# Editing an antibody Fv against an Algoriphagus receiver domain protein

The target was a response regulator receiver domain-containing protein from Algoriphagus, and the binder was an antibody Fv. All structures and binding outcomes here were computed, not measured in the lab.

Target sequence: MNKIFLIDDDEDDQLFFKDALELINPLLQCDTAGNGKIALEKLKNNDSLPDLIFLDLNMPVMNGFEFLTEIKNKNHFNKIPIGIFTTSNIIDDIERTKNLGAKFFFTKPSDFKVLCIKLRNLLKEDFTNEDFISIK

Starting design: VH: QVQLQQSGPELEKPGASVKISCKASGYKFTNYAINWVKQSHGKSLEWIGLIDSDDGETSYNQKFRGKATLTVDKSSSTAYMDLLSLTSEDSAVYFCARSSPTALRIYYWGSGTPVTVSS VL: DIELTQSPAIMSASPGEKVTMTCSASSSVKYIHWYQQKSGTSPKRWIYDTSKLFSGVPGRFSGSGSGNSYSLTISSVEAEDDATYYCQQKSDDIVTFGSGTKVEIK

Predicted structure:
């Protein structure tokens, strides 16, 4: 696992996440996009695809549900594992994103130390299986 | 709106001590660290250290060990820096600044507290 | 500690000119961040992770570099860009700043 792509419209959450990743493994690369439309454009214009996408649900222009729907139809990108990273813990959101092909649903922790612990454990998982992971 | 409101200007004599405050608002105080930075005569910025707002753990630039002491009060969302045994070389503007506990990226800066040490 | 050397210390430019300033590290670093400080004010977050602009930073600013050598470029300066620009890095649990490049707009 070398490259992570975070799609989240909150600049502070993006930076918080990048700090956590650097603490976990300083060799990981993390790119970001502020909405699903910018994310799709970055995927098209980049020679190196991410190994894992973290996707927020609540974003302007193209939200996380719309991004999941769009990327399923893009043969070059639809094999990239995508997990949800959002403030929601609503069962309907979890089930809907699972049905759209998400590999995990990770509810954003409010605490930086908790984020680091849970993110470290999540990154040990193998997302090539059909298993779905829900992280509260 | 993230804000770091610092205490007002200080005028002190050599040998005195001063305590500077940095009151945070607009975010969850315990999720972040407060850094302290010295700027002498509008010149280079020198990092003094940081304090984790959750557990009070500190990390100091070796140059400032014994000069600066960092504390936090979680109940008031306020960070403090004590400067000890003041000399004219301590005359500067002191900033608090928010980062994650890693201090890899410093995003928000306080208003600054001028300290003048005069004979 | 990693020393950051900024060059030039002071530069003048007319509106519309392209300006470039450098930040050289004494050892290789992963990222350089940049701050803008106007006279009498606090530093402002400007560029992070070498090349990424903070929200609200004008698109005429760009950052680049790797290893030991980094730069900040203003493609077409404006009067509001009159400020001092500082680079910053963290390594070995120590944060260090460059000495600054003061940009004076005529």
């Amino acid at each position: 696992m070398n490259k992570i792509f975070l799609i989240d419209d909150d600049e502070d959450d993006q930076l918080f996440f990048k700090d956590a990743l650097e603490l976990i493994n300083p060799l990981l690369q993390c790119d970001t996009a502020g909405n699903g439309k910018i994310a799709l454009e970055k995927l098209k214009n980049n020679d190196s695809l991410p190994d894992l996408i973290f996707l927020d649900l609540n974003m302007p222009v193209m939200n996380g549900f719309e991004f999941l729907t769009e990327i399923k139809n893009k043969n070059h990108f639809n094999k990239i594992p995508i997990g949800i990273f959002t403030t929601s813990n609503i069962i309907d959101d979890i089930e809907r994103t699972k049905n759209l092909g998400a590999k995990f649903f990770f509810t954003k922790p409010s605490d930086f130390k908790v984020l680091c612990i849970k993110l470290r454990n999540l990154l040990k998982e193998d997302f090539t299986n059909e298993d779905f992971i829900s992280i509260k | 709106q993230v804000q770091l409101q610092q205490s007002g200007p200080e005028l002190e004599k050599p040998g005195a001590s001063v305590k500077i405050s940095c009151k945070a608002s607009g975010y969850k105080f315990t999720n972040y660290a407060i850094n302290w930075v010295k700027q002498s005569h509008g010149k280079s910025l020198e990092w003094i250290g940081l304090i984790d707002s959750d557990d009070g753990e500190t990390s100091y630039n070796q140059k400032f060990r014994g000069k600066a002491t960092l504390t936090v009060d979680k109940s008031s969302s306020t960070a403090y820096m004590d400067l000890l045994s003041l000399t004219s070389e301590d005359s500067a503007v002191y900033f608090c600044a928010r980062s994650s506990p890693t201090a890899l990226r410093i995003y928000y800066w306080g208003s600054g507290t001028p300290v003048t040490v005069s004979s | 500690d990693i020393e950051l050397t900024q060059s030039p210390a002071i530069m003048s430019a007319s509106p519309g000119e392209k300006v470039t300033m450098t930040c050289s590290a004494s050892s290789s670093v992963k990222y350089i961040h940049w701050y803008q400080q106007k006279s009498g004010t606090s530093p402002k977050r400007w560029i992070y992770d070498t090349s990424k602009l903070f929200s609200g930073v004008p698109g005429r600013f760009s950052g680049s570099g790797s290893g030991n050598s980094y730069s900040l470029t203003i493609s077409s300066v404006e009067a509001e860009d009159d400020a001092t620009y500082y680079c910053q890095q963290k390594s070995d649990d120590i944060v260090t700043f460059g000495s600054g490049t003061k940009v004076e707009i005529k």

The site combined acidic residues (Glu11, Asp12, Asp19, Glu22, Asp111), hydrophobic ones (Leu15, Phe16, Leu23, Phe112) and two lysines (Lys18, Lys113), mostly on helices. Binder residues are labelled heavy or light, and unlabelled residues belong to the target. Numbering is sequential along each chain.

## Round 1

Changing heavy leucine 104 to phenylalanine and light aspartate 49 to threonine was predicted to destabilize binding severely. The leucine had rested against target Asp19 and Glu22, while the aspartate had paired with Lys18. Added bulk or the missing charge could have been responsible, but no reliable pose emerged to explain it. The starting design remained the current lead.

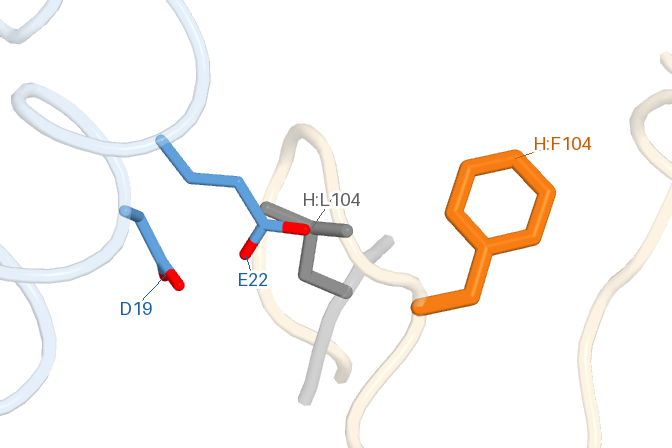
Heavy leucine 104 (gray) to phenylalanine (orange), with target Asp19 and Glu22 in blue. Each close-up shows one of several predicted models, with close polar atoms joined by dashes; the text follows the consensus of the predictions, so the two can differ.

## Round 2

Heavy leucine 104 to methionine, with light serine 55 to tyrosine, left modelled binding about as tight as the current lead's. The tyrosine kept a backbone hydrogen bond to Glu11 and added bonds to Gln14 and the Asp9 backbone. However, the methionine found no stable partner, and heavy Ser100 and Thr102 left Phe112. Gains and losses may have cancelled, and neither edit was kept.

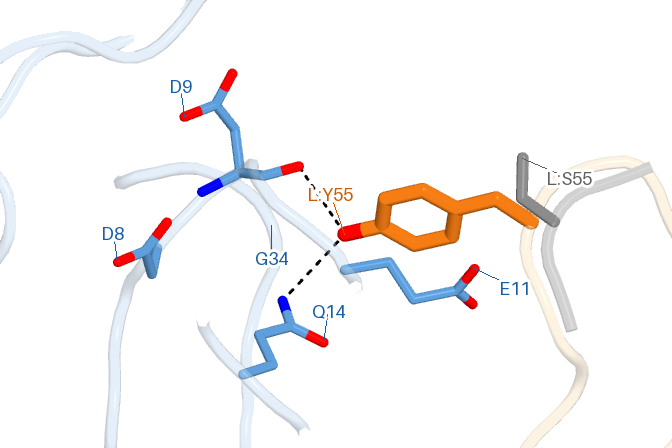
Light serine 55 to tyrosine, near target Asp9, Glu11 and Gln14.

## Round 3

Heavy aspartate 55 to glycine and light phenylalanine 54 to serine appeared to compromise predicted binding and were dropped. They removed a carboxylate that had paired with Lys113 and a ring that had covered Leu15. Either loss could have mattered, but the new pose was too uncertain to interpret.

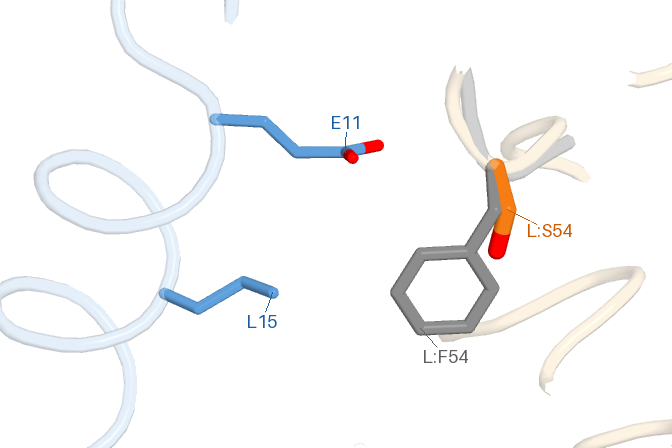
Light phenylalanine 54 to serine, near target Glu11 and Leu15.

## Round 4

Heavy proline 101 to arginine and light lysine 52 to asparagine improved computed binding, and both entered the current lead. The lysine had paired with Asp31 but sat near Lys18, so the neutral asparagine, which only grazed Lys18, may have relieved repulsion. The arginine preserved contact with Phe112, which heavy Asn31 now also reached. The gain came although the arginine lay near Lys113, which lost two salt bridges.

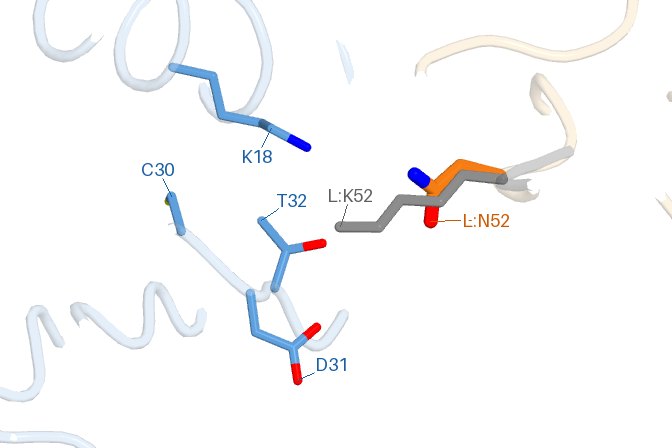
Light lysine 52 to asparagine, near target Lys18 and Asp31.

## Round 5

Following the edit of heavy threonine 102 to valine, the complex showed greatly improved predicted binding, and the valine was kept. Threonine had touched Leu23, whereas valine nestled against Asp19, Glu22, Leu23 and Phe112. The backbones of heavy residues 101 to 103 now all hydrogen-bonded to Asp19, replacing heavy Arg105 and Tyr107 as its partners. Exchanging a hydroxyl for a methyl probably helped this loop, CDR-H3, settle onto the partly hydrophobic surface.

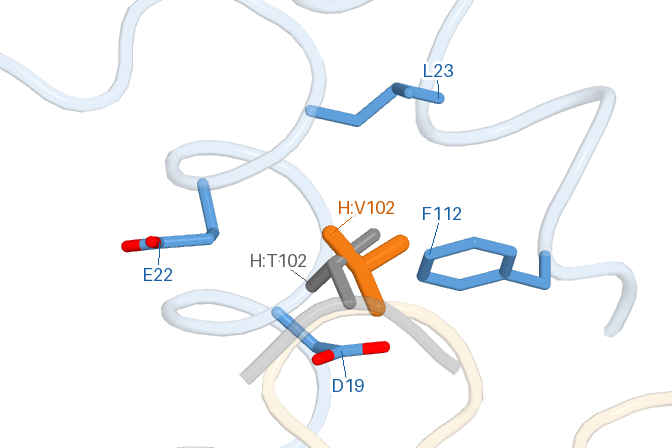
Heavy threonine 102 to valine, near target Asp19, Glu22, Leu23 and Phe112.

## Round 6

Heavy arginine 105 to tyrosine, with light tyrosine 48 to phenylalanine, was a predicted setback and was discarded. The new tyrosine lay against Leu15 and Lys18, removing a close pair of positive charges, and the phenylalanine still touched Leu15. These contacts did not explain the decline.

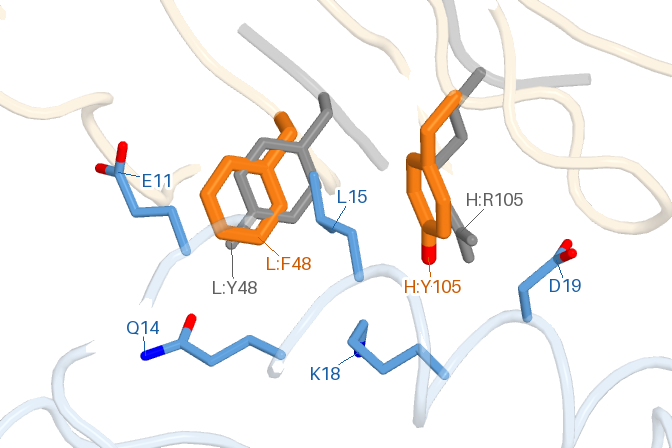
Heavy arginine 105 to tyrosine and light tyrosine 48 to phenylalanine, near target Leu15 and Lys18.

## Round 7

For heavy lysine 28 to asparagine and heavy arginine 101 to alanine, the computed verdict was strongly destabilizing, and neither was kept. The asparagine gave up a salt bridge to Asp111 and only brushed Ser110. The alanine retained the backbone bond to Asp19 but no longer reached Phe112. Both losses plausibly contributed.

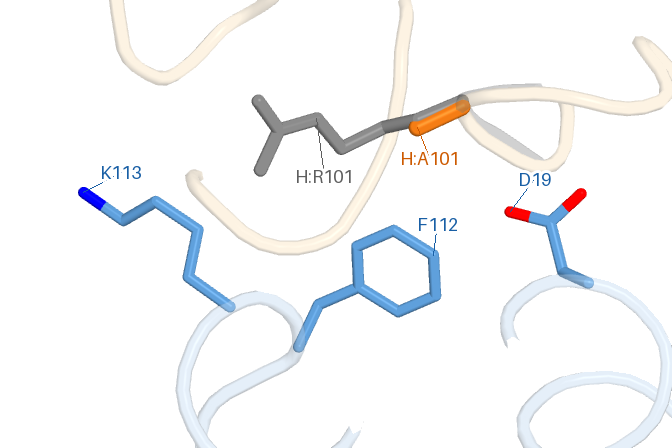
Heavy arginine 101 to alanine, near target Asp19, Phe112 and Lys113.

## Round 8

Heavy alanine 103 to proline was expected to make a much looser binder and was rejected. Proline lacks a backbone NH, so it could not donate alanine's hydrogen bond to Asp19. Heavy residues 100 to 102 lost their bonds to Asp19 too, suggesting that this network held or failed as a unit.

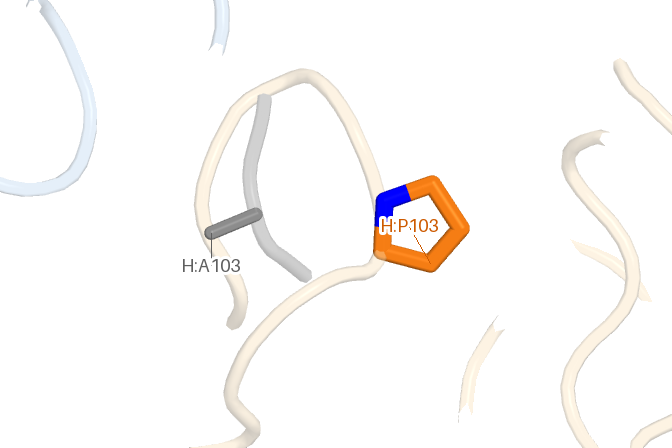
Heavy alanine 103 to proline, with the old binder overlaid on the new pose and no target residue close enough to draw.

## Round 9

Heavy alanine 103 to glycine appeared to compromise modelled binding severely, so alanine stayed. The same four hydrogen bonds to Asp19 vanished, even though glycine has a backbone NH. Alanine therefore probably also favored a loop shape that flexible glycine and constrained proline did not.

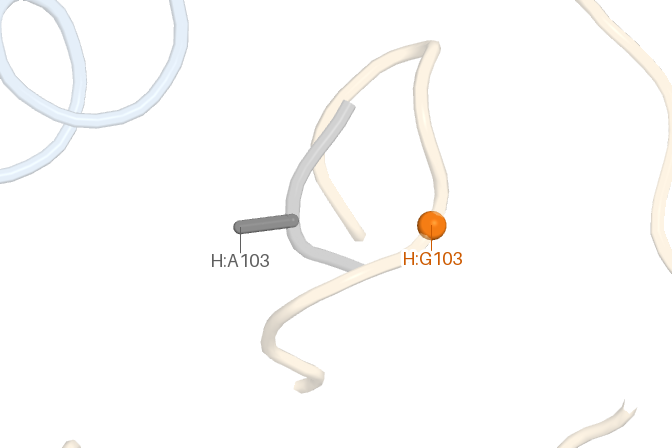
Heavy alanine 103 to glycine, with the old binder overlaid on the new pose and no target residue within drawing range.

## Round 10

Heavy serine 100 to threonine and heavy tyrosine 107 to leucine hardly moved predicted binding and were not adopted. Threonine, another small hydroxyl residue, kept the hydrogen bond to Asp19, and leucine took over the contact with Leu15. Each seemed to do its predecessor's job.

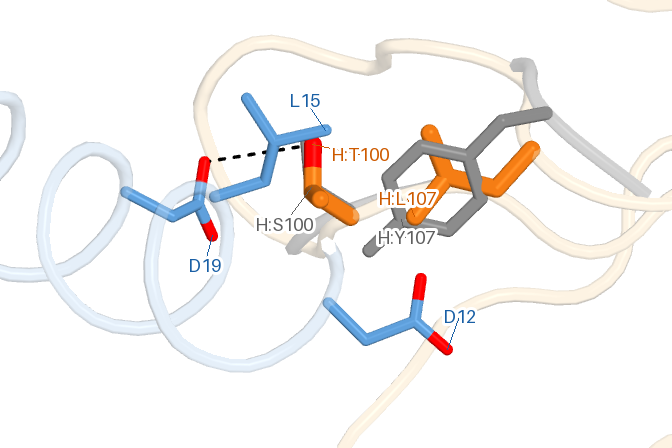
Heavy serine 100 to threonine and heavy tyrosine 107 to leucine, near target Asp12, Leu15 and Asp19.

## Round 11

After heavy serine 100 was changed to lysine, the complex showed sharply impaired computed binding, and the edit was dropped. Lysine touched Asp19 and Phe112 but formed no salt bridge. Serine's hydrogen bond to Asp19 disappeared, as did the backbone bonds from heavy Arg101 and Val102. The long side chain probably disturbed the loop's fit despite its complementary charge.

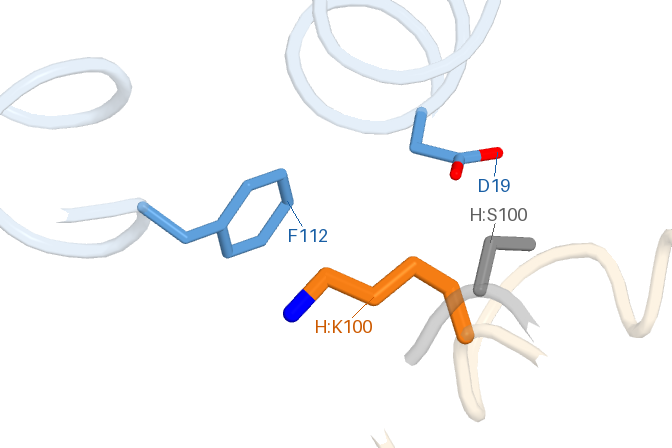
Heavy serine 100 to lysine, near target Asp19 and Phe112.

## Round 12

Heavy tyrosine 108 to histidine and light aspartate 49 to glutamine amounted to a modelled setback, leaving the current lead unchanged. Histidine lost tyrosine's hydrogen bond and packing with Asp12, while neutral glutamine gave up the salt bridge to Lys18. New contacts with Glu22 from light Tyr31 and Lys90 apparently did not compensate.

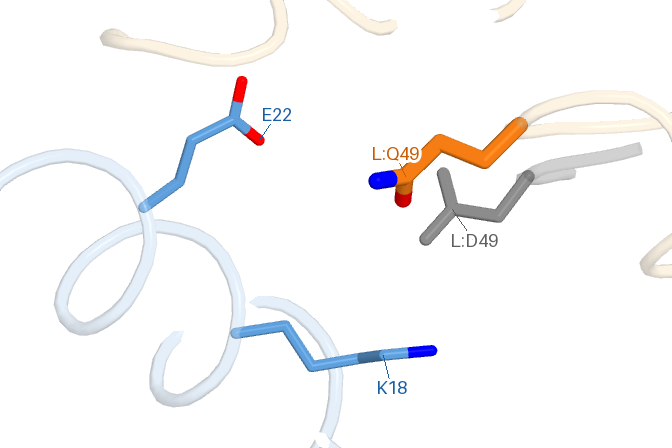
Light aspartate 49 to glutamine, near target Lys18 and Glu22.

## Round 13

Heavy tyrosine 107 to arginine and light aspartate 93 to leucine were predicted to stabilize binding, and both joined the current lead. Arginine still lay against Leu15 and added salt bridges to Glu11 and Asp12. Heavy Arg98 and Arg105 gained bridges to Asp12 and Asp19 respectively, though light Arg45 lost its bridge to Glu11. Light residue 93 made no lasting contact before or after, so the arginine was the likelier cause, but it was not tested alone.

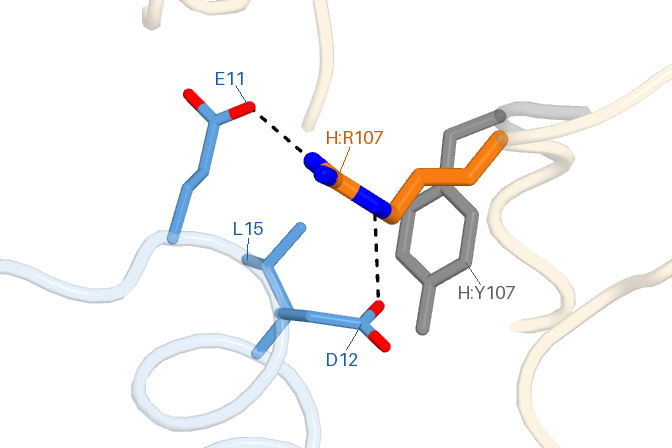
Heavy tyrosine 107 to arginine, near target Glu11, Asp12 and Leu15.

## Round 14

Light tyrosine 48 to methionine gave a looser predicted binder and was set aside. This framework tyrosine had leaned on Leu15, whereas methionine made no consistent contact. Heavy Arg105 and Arg107 also left Leu15, suggesting that the ring had helped organize the packing around it.

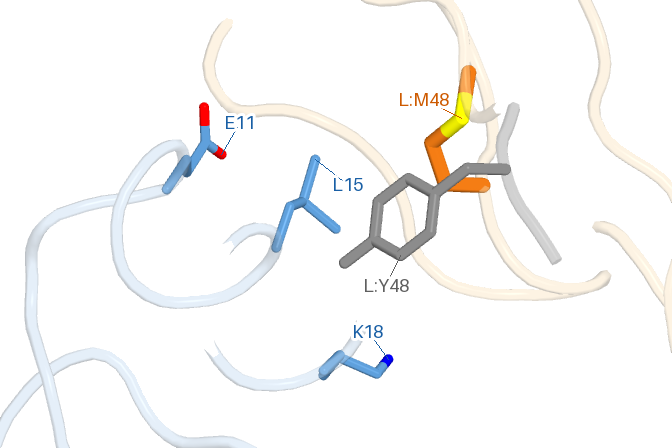
Light tyrosine 48 to methionine, near target Glu11, Leu15 and Lys18.

## Round 15

Heavy lysine 28 to arginine and heavy arginine 98 to histidine appeared to weaken computed binding and were not kept. The new arginine hydrogen-bonded to Ser110 instead of pairing with Asp111. The shorter, mostly neutral histidine lost the bridge to Asp12. Giving up these charge pairs probably outweighed the new bonds.

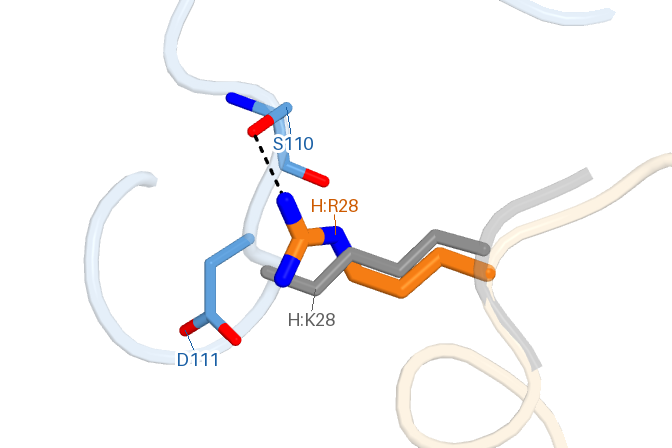
Heavy lysine 28 to arginine, near target Ser110 and Asp111.

## Round 16

Heavy arginine 101 to tyrosine and light leucine 53 to glutamine impaired modelled binding and were discarded. Tyrosine kept the contacts with Asp19 and Phe112 and removed a positive charge near Lys113, while light residue 53 still only skimmed Glu11. Apart from a lost bridge between light Lys90 and target Glu22, the contacts offered little explanation.

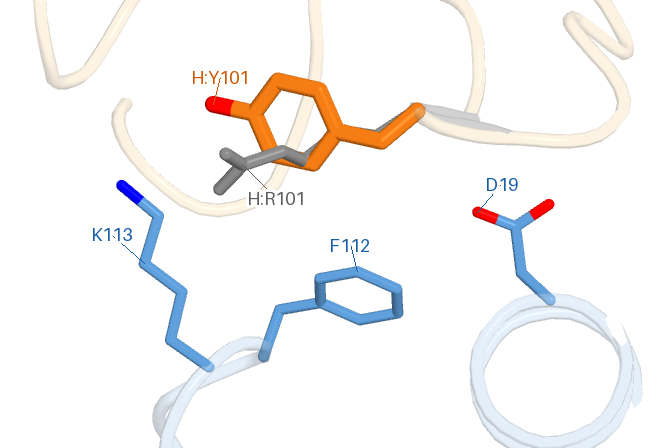
Heavy arginine 101 to tyrosine, near target Asp19, Phe112 and Lys113.

## Round 17

Following the reversion of heavy arginine 101 to proline, the complex showed greatly impaired predicted binding, so arginine stayed. Proline touched Asp19 and Phe112 but could not donate the backbone hydrogen bond, and heavy Val102 slipped off Leu23. This single edit supported arginine's value in the current lead, probably in part for its backbone NH.

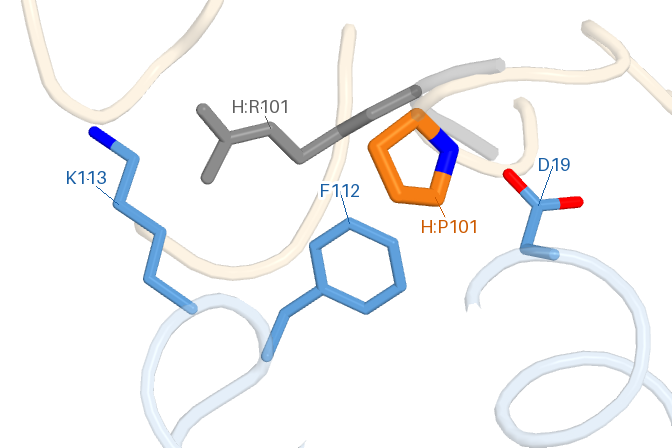
Heavy arginine 101 to proline, near target Asp19, Phe112 and Lys113.

## The final design

The best design came from round 13, with a confidently modelled interface and far better predicted binding than the start. It carried heavy proline 101 to arginine, heavy threonine 102 to valine, heavy tyrosine 107 to arginine, light lysine 52 to asparagine and light aspartate 93 to leucine.

Final sequence: VH: QVQLQQSGPELEKPGASVKISCKASGYKFTNYAINWVKQSHGKSLEWIGLIDSDDGETSYNQKFRGKATLTVDKSSSTAYMDLLSLTSEDSAVYFCARSSRVALRIRYWGSGTPVTVSS VL: DIELTQSPAIMSASPGEKVTMTCSASSSVKYIHWYQQKSGTSPKRWIYDTSNLFSGVPGRFSGSGSGNSYSLTISSVEAEDDATYYCQQKSDLIVTFGSGTKVEIK

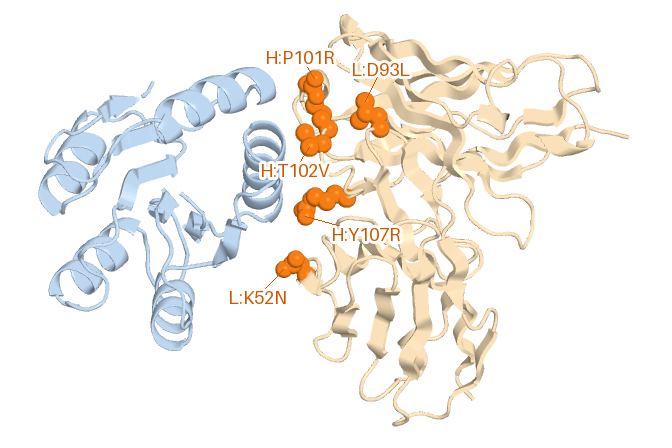
The final complex, with the target pale blue, the binder pale orange and the changed side chains as orange spheres.

## What this target wants

Above all, the predictions favored a heavy CDR-H3 that surrounded target Asp19 with hydrogen bonds, mostly from its backbone. In the heavy chain, that meant serine or threonine at 100, arginine at 101 against Phe112, valine at 102 against Leu23, and alanine at 103.

Around this core, the favored designs matched charges: heavy Arg107 with Glu11 and Asp12, heavy Arg98 with Asp12, heavy Lys28 with Asp111, and light Asp49 with Lys18, near which light residue 52 was neutral. These preferences came from paired edits and were less certain individually. A single edit supported keeping the ring of light Tyr48 on Leu15.

The predictions argued against proline at heavy 101 or 103, glycine at heavy 103 and lysine at heavy 100. Each cost backbone hydrogen bonds to Asp19, and side-chain contacts gained elsewhere did not make up the difference.